Minibinder mutations against a Roseburia protein

The starting design is a helical minibinder of 67 residues, modelled with its second and third helices lying against strands of the target. That target is the large polyvalent protein-associated domain-containing protein from Roseburia, or possibly one domain of it. All structures and outcomes here are model-based predictions, untested by experiment.

Target sequence: MDKLDIVTDESGNKVVLLPEIIFSNKQNINWDDVEDYLGKYVGELIEIAETRDIIYIGNKFPDEYGGSSYTRKTKGARAKAKANAAQGIREMVEIATDKVYRENHKEKHSEDAHNGWFYYVTRFAIPLYDNEKKTGEYNVYSACLVVNHAANGKMYLYDVVDIKKEASNPLKTIK

Starting design: MSREEREKARIMREKTEELREILADDSLTVEQARKKMQDIFLDLENKGVDLSDEGLELFRQLLRKYR

Co-folded model of the target and the binder:
């Protein structure tokens, strides 16, 4: 699988360019299909370039991505954006910034988040189409990577949340 | 050292050597190298075996090689 393109926006933020739309029904995203797609990442380790943190993708990640409370409440364009972001997980982790730590206060996560939670900002962009052809423009989204710091000391990618469309105008690629 | 601990140490050393072999193999594509690393990490995770400090350093070198 080829590495996705990463560009820098006008503010200096890196953005992962998604190559296509593979989950197109924003009224009814099939999260089981998204989870099946994410299965290919299970067992991978990814380094965050800014912090050098090593992020593990465990066997729980597809189910959390597709079934979390955030995902269940997400509809329309944001659900479609999250579904298609599955294509760019490696690159979204690689470019992550603005690391924040939070203590774990919930007993149900006493093992998988015993040492707390880390949150990072990332960005991805979804291509726009006109008559089934890419226009060269993209809708840019910011998102939050949720990472649990497990009792075993490993940092696992848990979910991608807080997906927000940036800027009302689409991003145009610069030649 | 318990039998379980001896077995985990053996697996850890075996997987560290496999990472060295991947790093040394200049014939691999990015996809081939990533798949081999993925299989190693899945096996370690399933067996409850941690990557050694040396193994983690080899992994970081592999990331740089196949960036």
């Amino acid at each position: 699988m080829d590495k996705l393109d990463i560009v820098t926006d006008e503010s200096g933020n890196k953005v992962v360019l998604l190559p296509e739309i593979i989950f197109s029904n924003k009224q009814n995203i099939n999260w089981d299909d998204v989870e099946d797609y994410l299965g290919k990442y299970v067992g991978e380790l990814i380094e965050i370039a800014e912090t050098r943190d090593i992020i593990y993708i465990g066997n729980k990640f597809p189910d959390e991505y597709g079934g979390s409370s955030y995902t269940r409440k997400t509809k329309g364009a944001r659900a479609k954006a999250k579904a298609n972001a599955a294509q760019g997980i490696r690159e979204m982790v690689e470019i992550a910034t603005d690391k924040v730590y939070r203590e774990n206060h919930k007993e149900k996560h006493s093992e998988d988040a015993h040492n707390g939670w880390f949150y990072y900002v990332t960005r991805f962009a979804i291509p726009l189409y006109d008559n089934e052809k890419k226009t060269g423009e993209y809708n840019v989204y910011s998102a939050c990577l949720v990472v649990n710091h497990a009792a075993n000391g490993k940092m696992y990618l848990y979910d991608v949340v807080d997906i927000k469309k940036e800027a009302s105008n689409p991003l145009k690629t610069i030649k | 050292m318990s039998r379980e601990e001896r077995e985990k140490a053996r697996i850890m050393r075996e997987k560290t050597e496999e990472l060295r072999e991947i790093l040394a193999d200049d014939s691999l594509t990015v996809e081939q190298a990533r798949k081999k690393m993925q299989d190693i990490f899945l096996d370690l995770e399933n067996k409850g075996v941690d990557l050694s400090d040396e193994g983690l350093e080899l992994f970081r070198q592999l990331l740089r090689k196949y960036r």

On binder helix 2, Q38 hydrogen-bonds to the backbone of target K40 and V42, F41 rests on target L45, and L42 meets target V42 and G43. Binder E45 forms a salt bridge with target K154 and a hydrogen bond with target Y156. On helix 3, F59 covers target L45 and I54, while R60 pairs with target E47. Binder R34 and R67 sit near like charges, target R90 and R52 respectively. Below, residues belong to the binder unless marked as the target's.

1. As far as binding the target goes, combining F to Q at position 41, F to K at 59 and R to F at 60 is predicted to be detrimental. The variant has no reliable placement. Polar side chains replace the rings covering target L45, and the charge facing target E47 disappears; either could contribute.

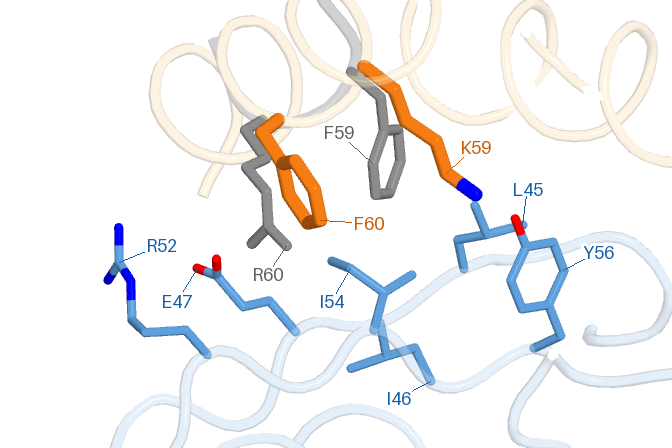
R to F at 60 and F to K at 59 on the earlier pose, with old side chains gray, new ones orange, and target residues including L45, E47 and I54 blue. The close-ups each come from a single predicted structure, whose polar contacts are dashed; the text counts only contacts that most of the models share.

2. The variant with Q to I at position 38 and F to A at 41 is predicted to be affinity-lowering. Its pose is uncertain. Isoleucine cannot make glutamine's side-chain hydrogen bonds, and alanine is probably too short to cover target L45.

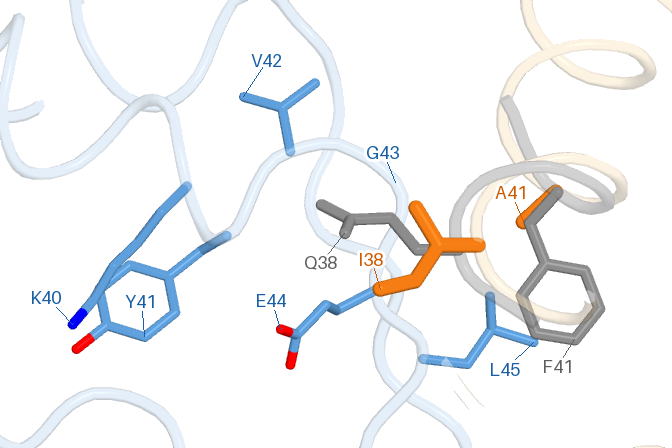
Q to I at 38 and F to A at 41, with target K40 through L45.

3. With F to W at position 41 and R to E at 60, computed binding is weaker than that of the best design so far. No dependable pose emerges. Tryptophan may fit poorly over target L45, and glutamate may be repelled by target E47, arginine's former partner.

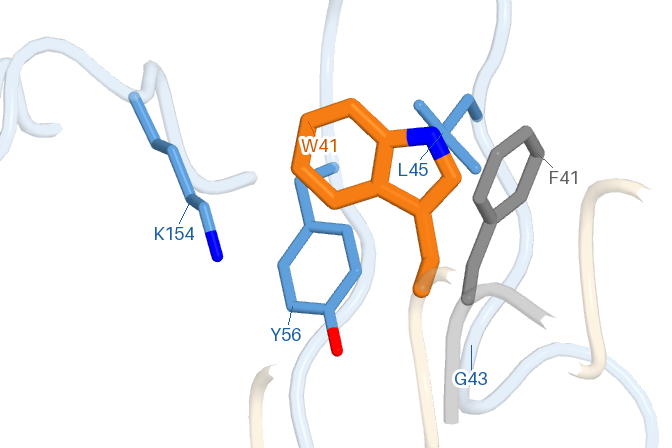
F to W at 41, with target G43, L45, Y56 and K154.

4. With L to F at position 42 and R to G at 60, the modelled hold on the target is about unchanged, and neither mutation is kept. The pose shifts: F42 trades target V42 for target Y56, G60 only grazes target E47 and I54, and Q38 loses its backbone hydrogen bonds. New contacts, from F41 and L51 to target K154 and from D50 to target N152, may compensate.

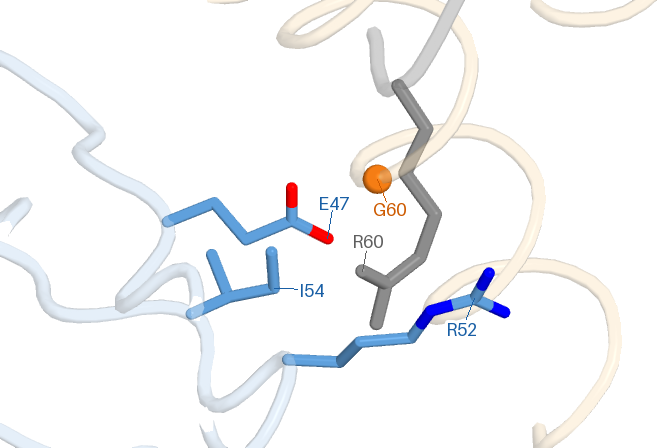
R to G at 60, with target E47, R52 and I54.

5. After Q to Y at position 38 and F to L at 59, predicted affinity is lower. The binder cannot be placed reliably. Tyrosine may be too bulky where glutamine meets the target backbone, while leucine offers target L45 and I54 less surface.

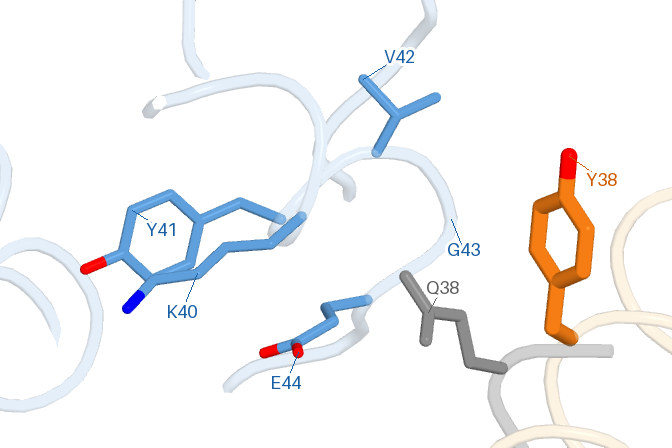
Q to Y at 38, with target K40 through E44.

6. Carrying E to D at position 31 and Q to M at 38, the binder is expected to be impaired in binding. Its placement is unresolved. E31 only brushes target M1, so suspicion falls on methionine's lack of a hydrogen-bonding amide, though the mutations are not separated.

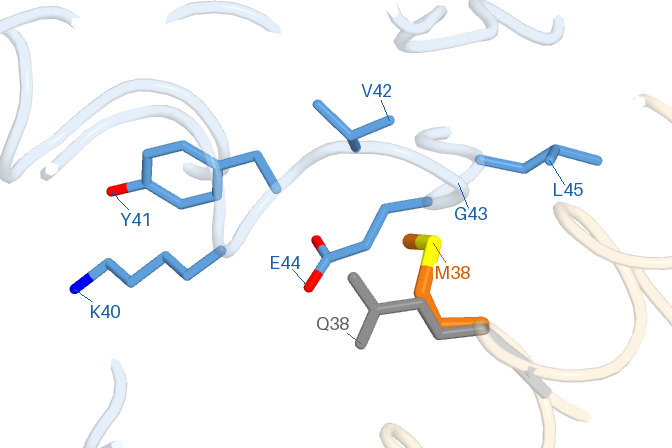
Q to M at 38 on the earlier pose, with target K40 through L45.

7. For binding, E to Y at position 31 with F to Y at 59 is predicted to be roughly neutral, and neither is kept. Y31 finds no lasting partner. Y59 stays on target L45 and hydrogen-bonds to its backbone but leaves target I54, possibly an even trade. R67 gains a salt bridge with target E94 while approaching the like charge of target K3.

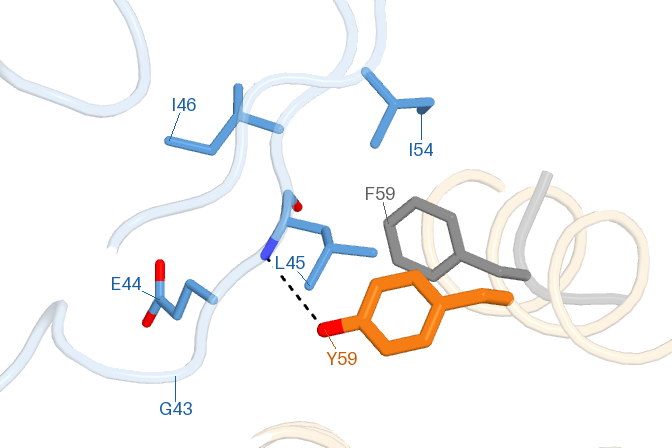
F to Y at 59, with target L45, I46 and I54.

8. The variant with F to D at position 41, L to P at 42 and R to M at 60 is computed to be affinity-lowering. It has no trustworthy pose. Aspartate would put charge beside target L45, proline may distort helix 2, and methionine cannot form the salt bridge with target E47.

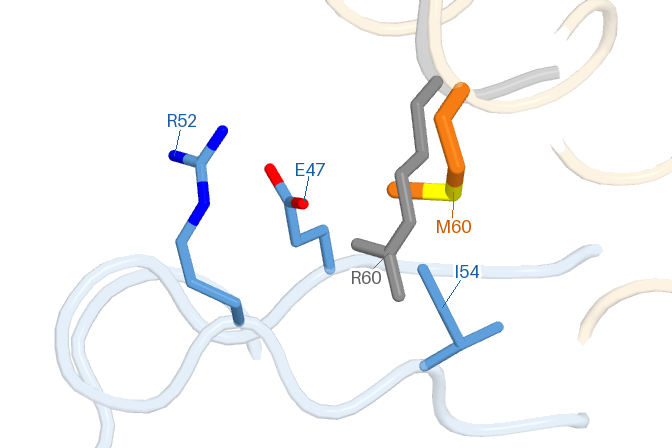
R to M at 60 on the earlier pose, with target E47, R52 and I54.

9. With E to Y at position 45 and F to L at 59, predicted binding is about on par with the best design so far, which remains the starting one. Y45 still touches target Y156 but loses glutamate's polar bonds, and L59 keeps target L45 and I54. Q38 loses its backbone hydrogen bonds, perhaps offset by gains such as E57 pairing with target R52. Leucine's tolerance here suggests that position 38 is the trouble in variant 5.

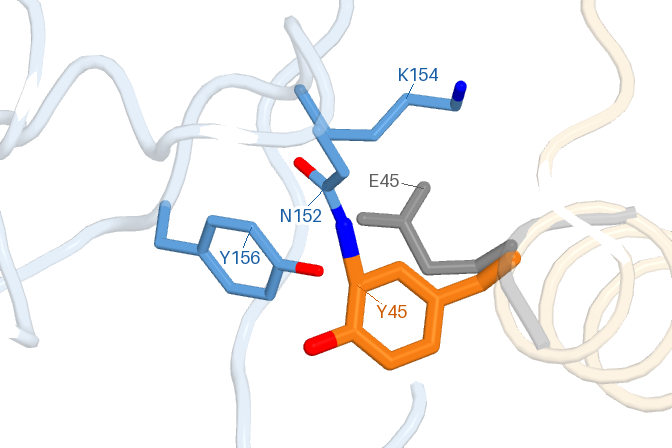
E to Y at 45, with the old binder on the new pose and target N152, K154 and Y156.

10. With V to E at position 30 and D to V at 39, the predicted hold tightens greatly, and both are carried forward. Neither position steadily touches the target before or after, so the effect seems indirect. Elsewhere, E31 gains a salt bridge with target R90, R34 hydrogen-bonds to the backbone of target L45, and L56 settles against target I54.

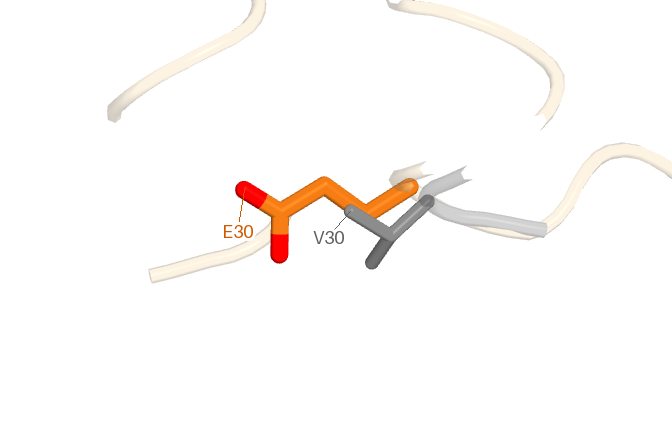
V to E at 30, with no target residue near enough to draw.

11. After E to Q at position 45 and V to D at 49, computed affinity is far lower. Q45 exchanges glutamate's bonds to target K154 and Y156 for a hydrogen bond to the backbone of target I57. Loop position 49, previously out of contact, only skims target K154. R34 also loses its bond to target L45, which may add to the cost.

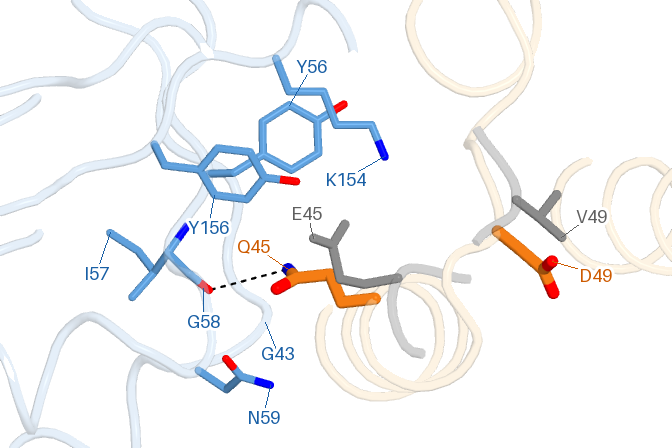
E to Q at 45 and V to D at 49, with target I57, K154 and Y156.

12. Carrying R to W at position 34 and E to D at 45, the binder is predicted to be severely impaired in binding. No clear pose results. Tryptophan removes a like charge near target R90 but probably forfeits the backbone bond to target L45, and aspartate may fall short of target K154 and Y156.

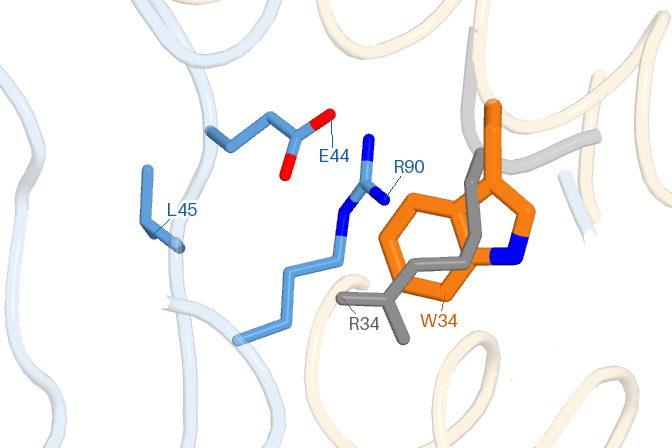
R to W at 34, with target E44, L45 and R90.

13. As far as binding goes, E to R at position 17 with L to I at 56 is predicted to be beneficial, and both are kept. Position 17, on helix 1, stays out of steady contact, and isoleucine meets target I54 as leucine does. K35 moves near the like charge of target R90. These contacts do not explain the gain.

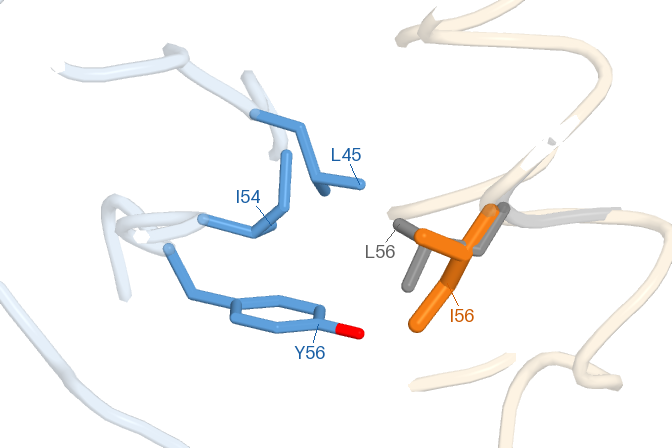
L to I at 56, with target L45, I54 and Y56.

14. The variant with E to L at position 31 and R to K at 67 is modelled as strongly affinity-lowering. L31 still touches target M1 but cannot pair with target R90, and R34 loses its bond to target L45. Position 67 gives up only a faint contact with target E47, making position 31 the likelier cause. A new salt bridge from E30 to target K3 apparently cannot compensate.

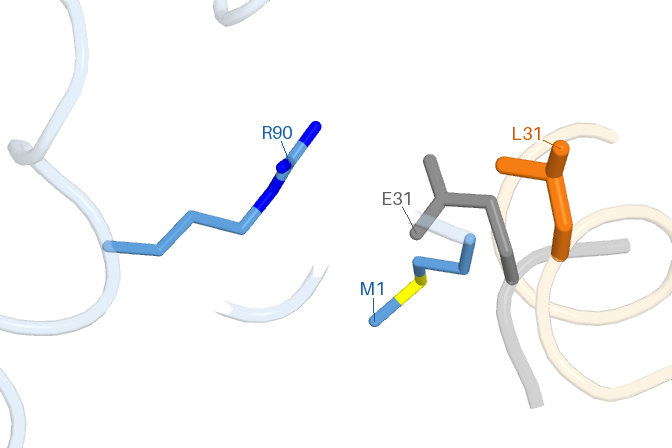
E to L at 31, with target M1 and R90.

15. With E to L at position 30, L to I at 51 and G to A at 55, predicted binding is stronger than that of the best design so far, and all three are kept. I51 rests against target Y56, which leucine only grazes. L30 and A55 make no steady contact, though alanine may stabilize helix 3. R34 gains a salt bridge with target E44, while E45 loses its bridge with target K154 and hydrogen-bonds to target Y56. No single mutation can be credited.

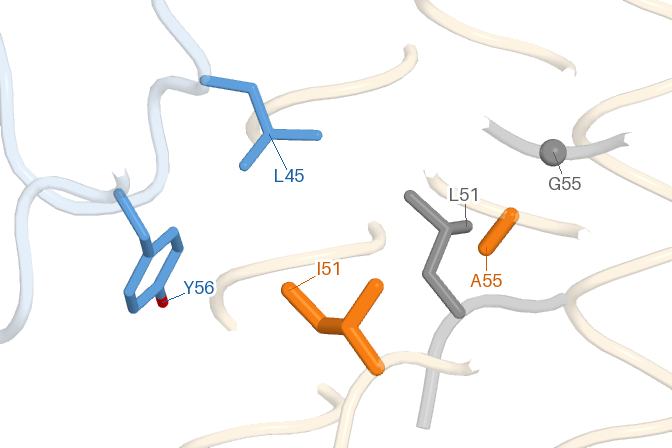
L to I at 51 and G to A at 55, with target L45 and Y56.

16. With I to L at position 51 and I to R at 56, the modelled hold loosens sharply. The pose becomes uncertain. Leucine may give up contact with target Y56, but earlier designs accommodate it. Arginine seems the larger problem, bringing positive charge where isoleucine lies against target I54 and K154.

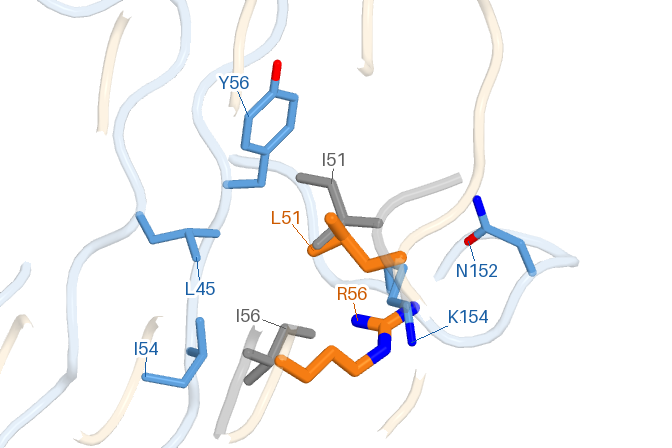
I to R at 56 and I to L at 51 on the earlier pose, with target I54, Y56 and K154.

17. After R to Q at position 34, F to M at 41 and I to Y at 51, expected affinity is far lower. No reliable placement remains. Glutamine lacks the charge to pair with target E44, and the other mutations reshape the surfaces facing target L45 and Y56; any could contribute.

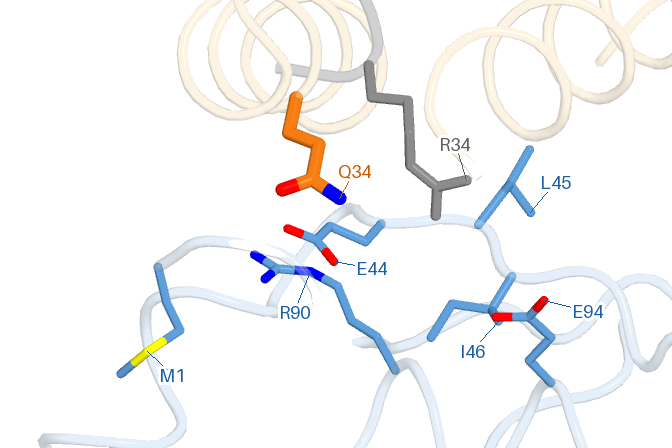
R to Q at 34, with target E44, L45 and R90.

18. Carrying I to R at position 51 and F to Y at 59, the binder is predicted to be greatly impaired in binding. Its pose is unresolved. Since variant 7 tolerates Y59, albeit in an earlier design, the likelier cause is a long, charged side chain replacing isoleucine against target Y56.

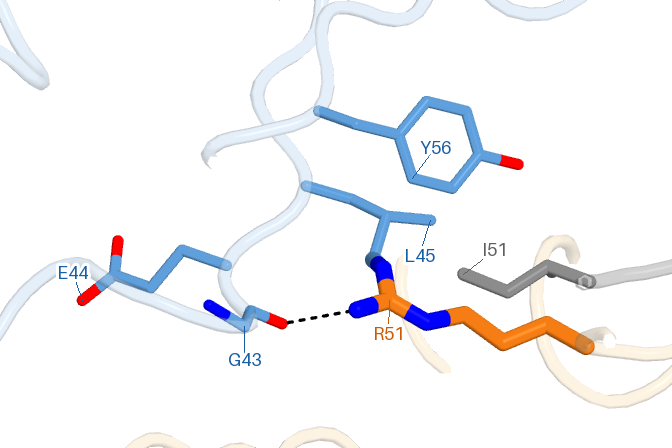
I to R at 51, with target G43, E44, L45 and Y56.

The best design overall is variant 15, with a confidently modelled interface and far better predicted binding than the start. It carries E to R at position 17, V to L at 30, D to V at 39, L to I at 51, G to A at 55 and L to I at 56.

Final design: MSREEREKARIMREKTRELREILADDSLTLEQARKKMQVIFLDLENKGVDISDEAIELFRQLLRKYR

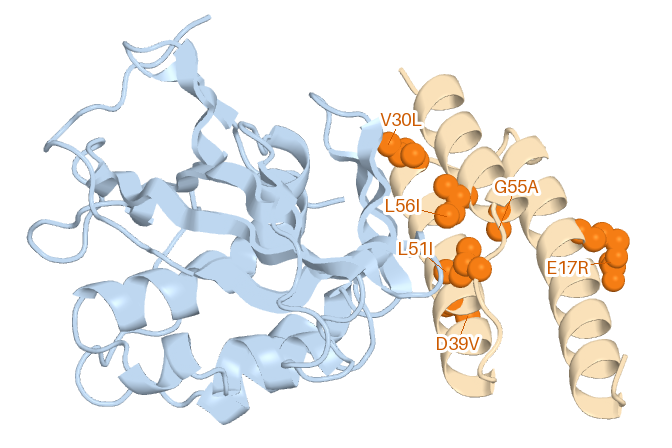
The final complex, with the target pale blue, the binder pale orange and side chains that differ from the start as orange spheres.

The predictions favor a nonpolar cover over target L45, I54 and Y56, supplied by F41, I51, I56 and F59. Position 59 can also accept leucine or tyrosine, at least in the starting design. Around this patch they favor long polar side chains: E31 for target R90, R34 for target E44 and the target L45 backbone, Q38 for the backbone of target K40 and V42, and E45 for target Y56 and N59. D50, D53 and R60 complete the rim at target N152, K154 and E47, though one shifted pose does without R60.

The predictions disfavor charge in the nonpolar patch, replacing Q38 or F41, and disturbing E31 or R34 once they engage the target. Positions outside the interface also deserve attention, since every predicted gain includes some. All mutations come in combinations, so these preferences for individual positions remain inferences.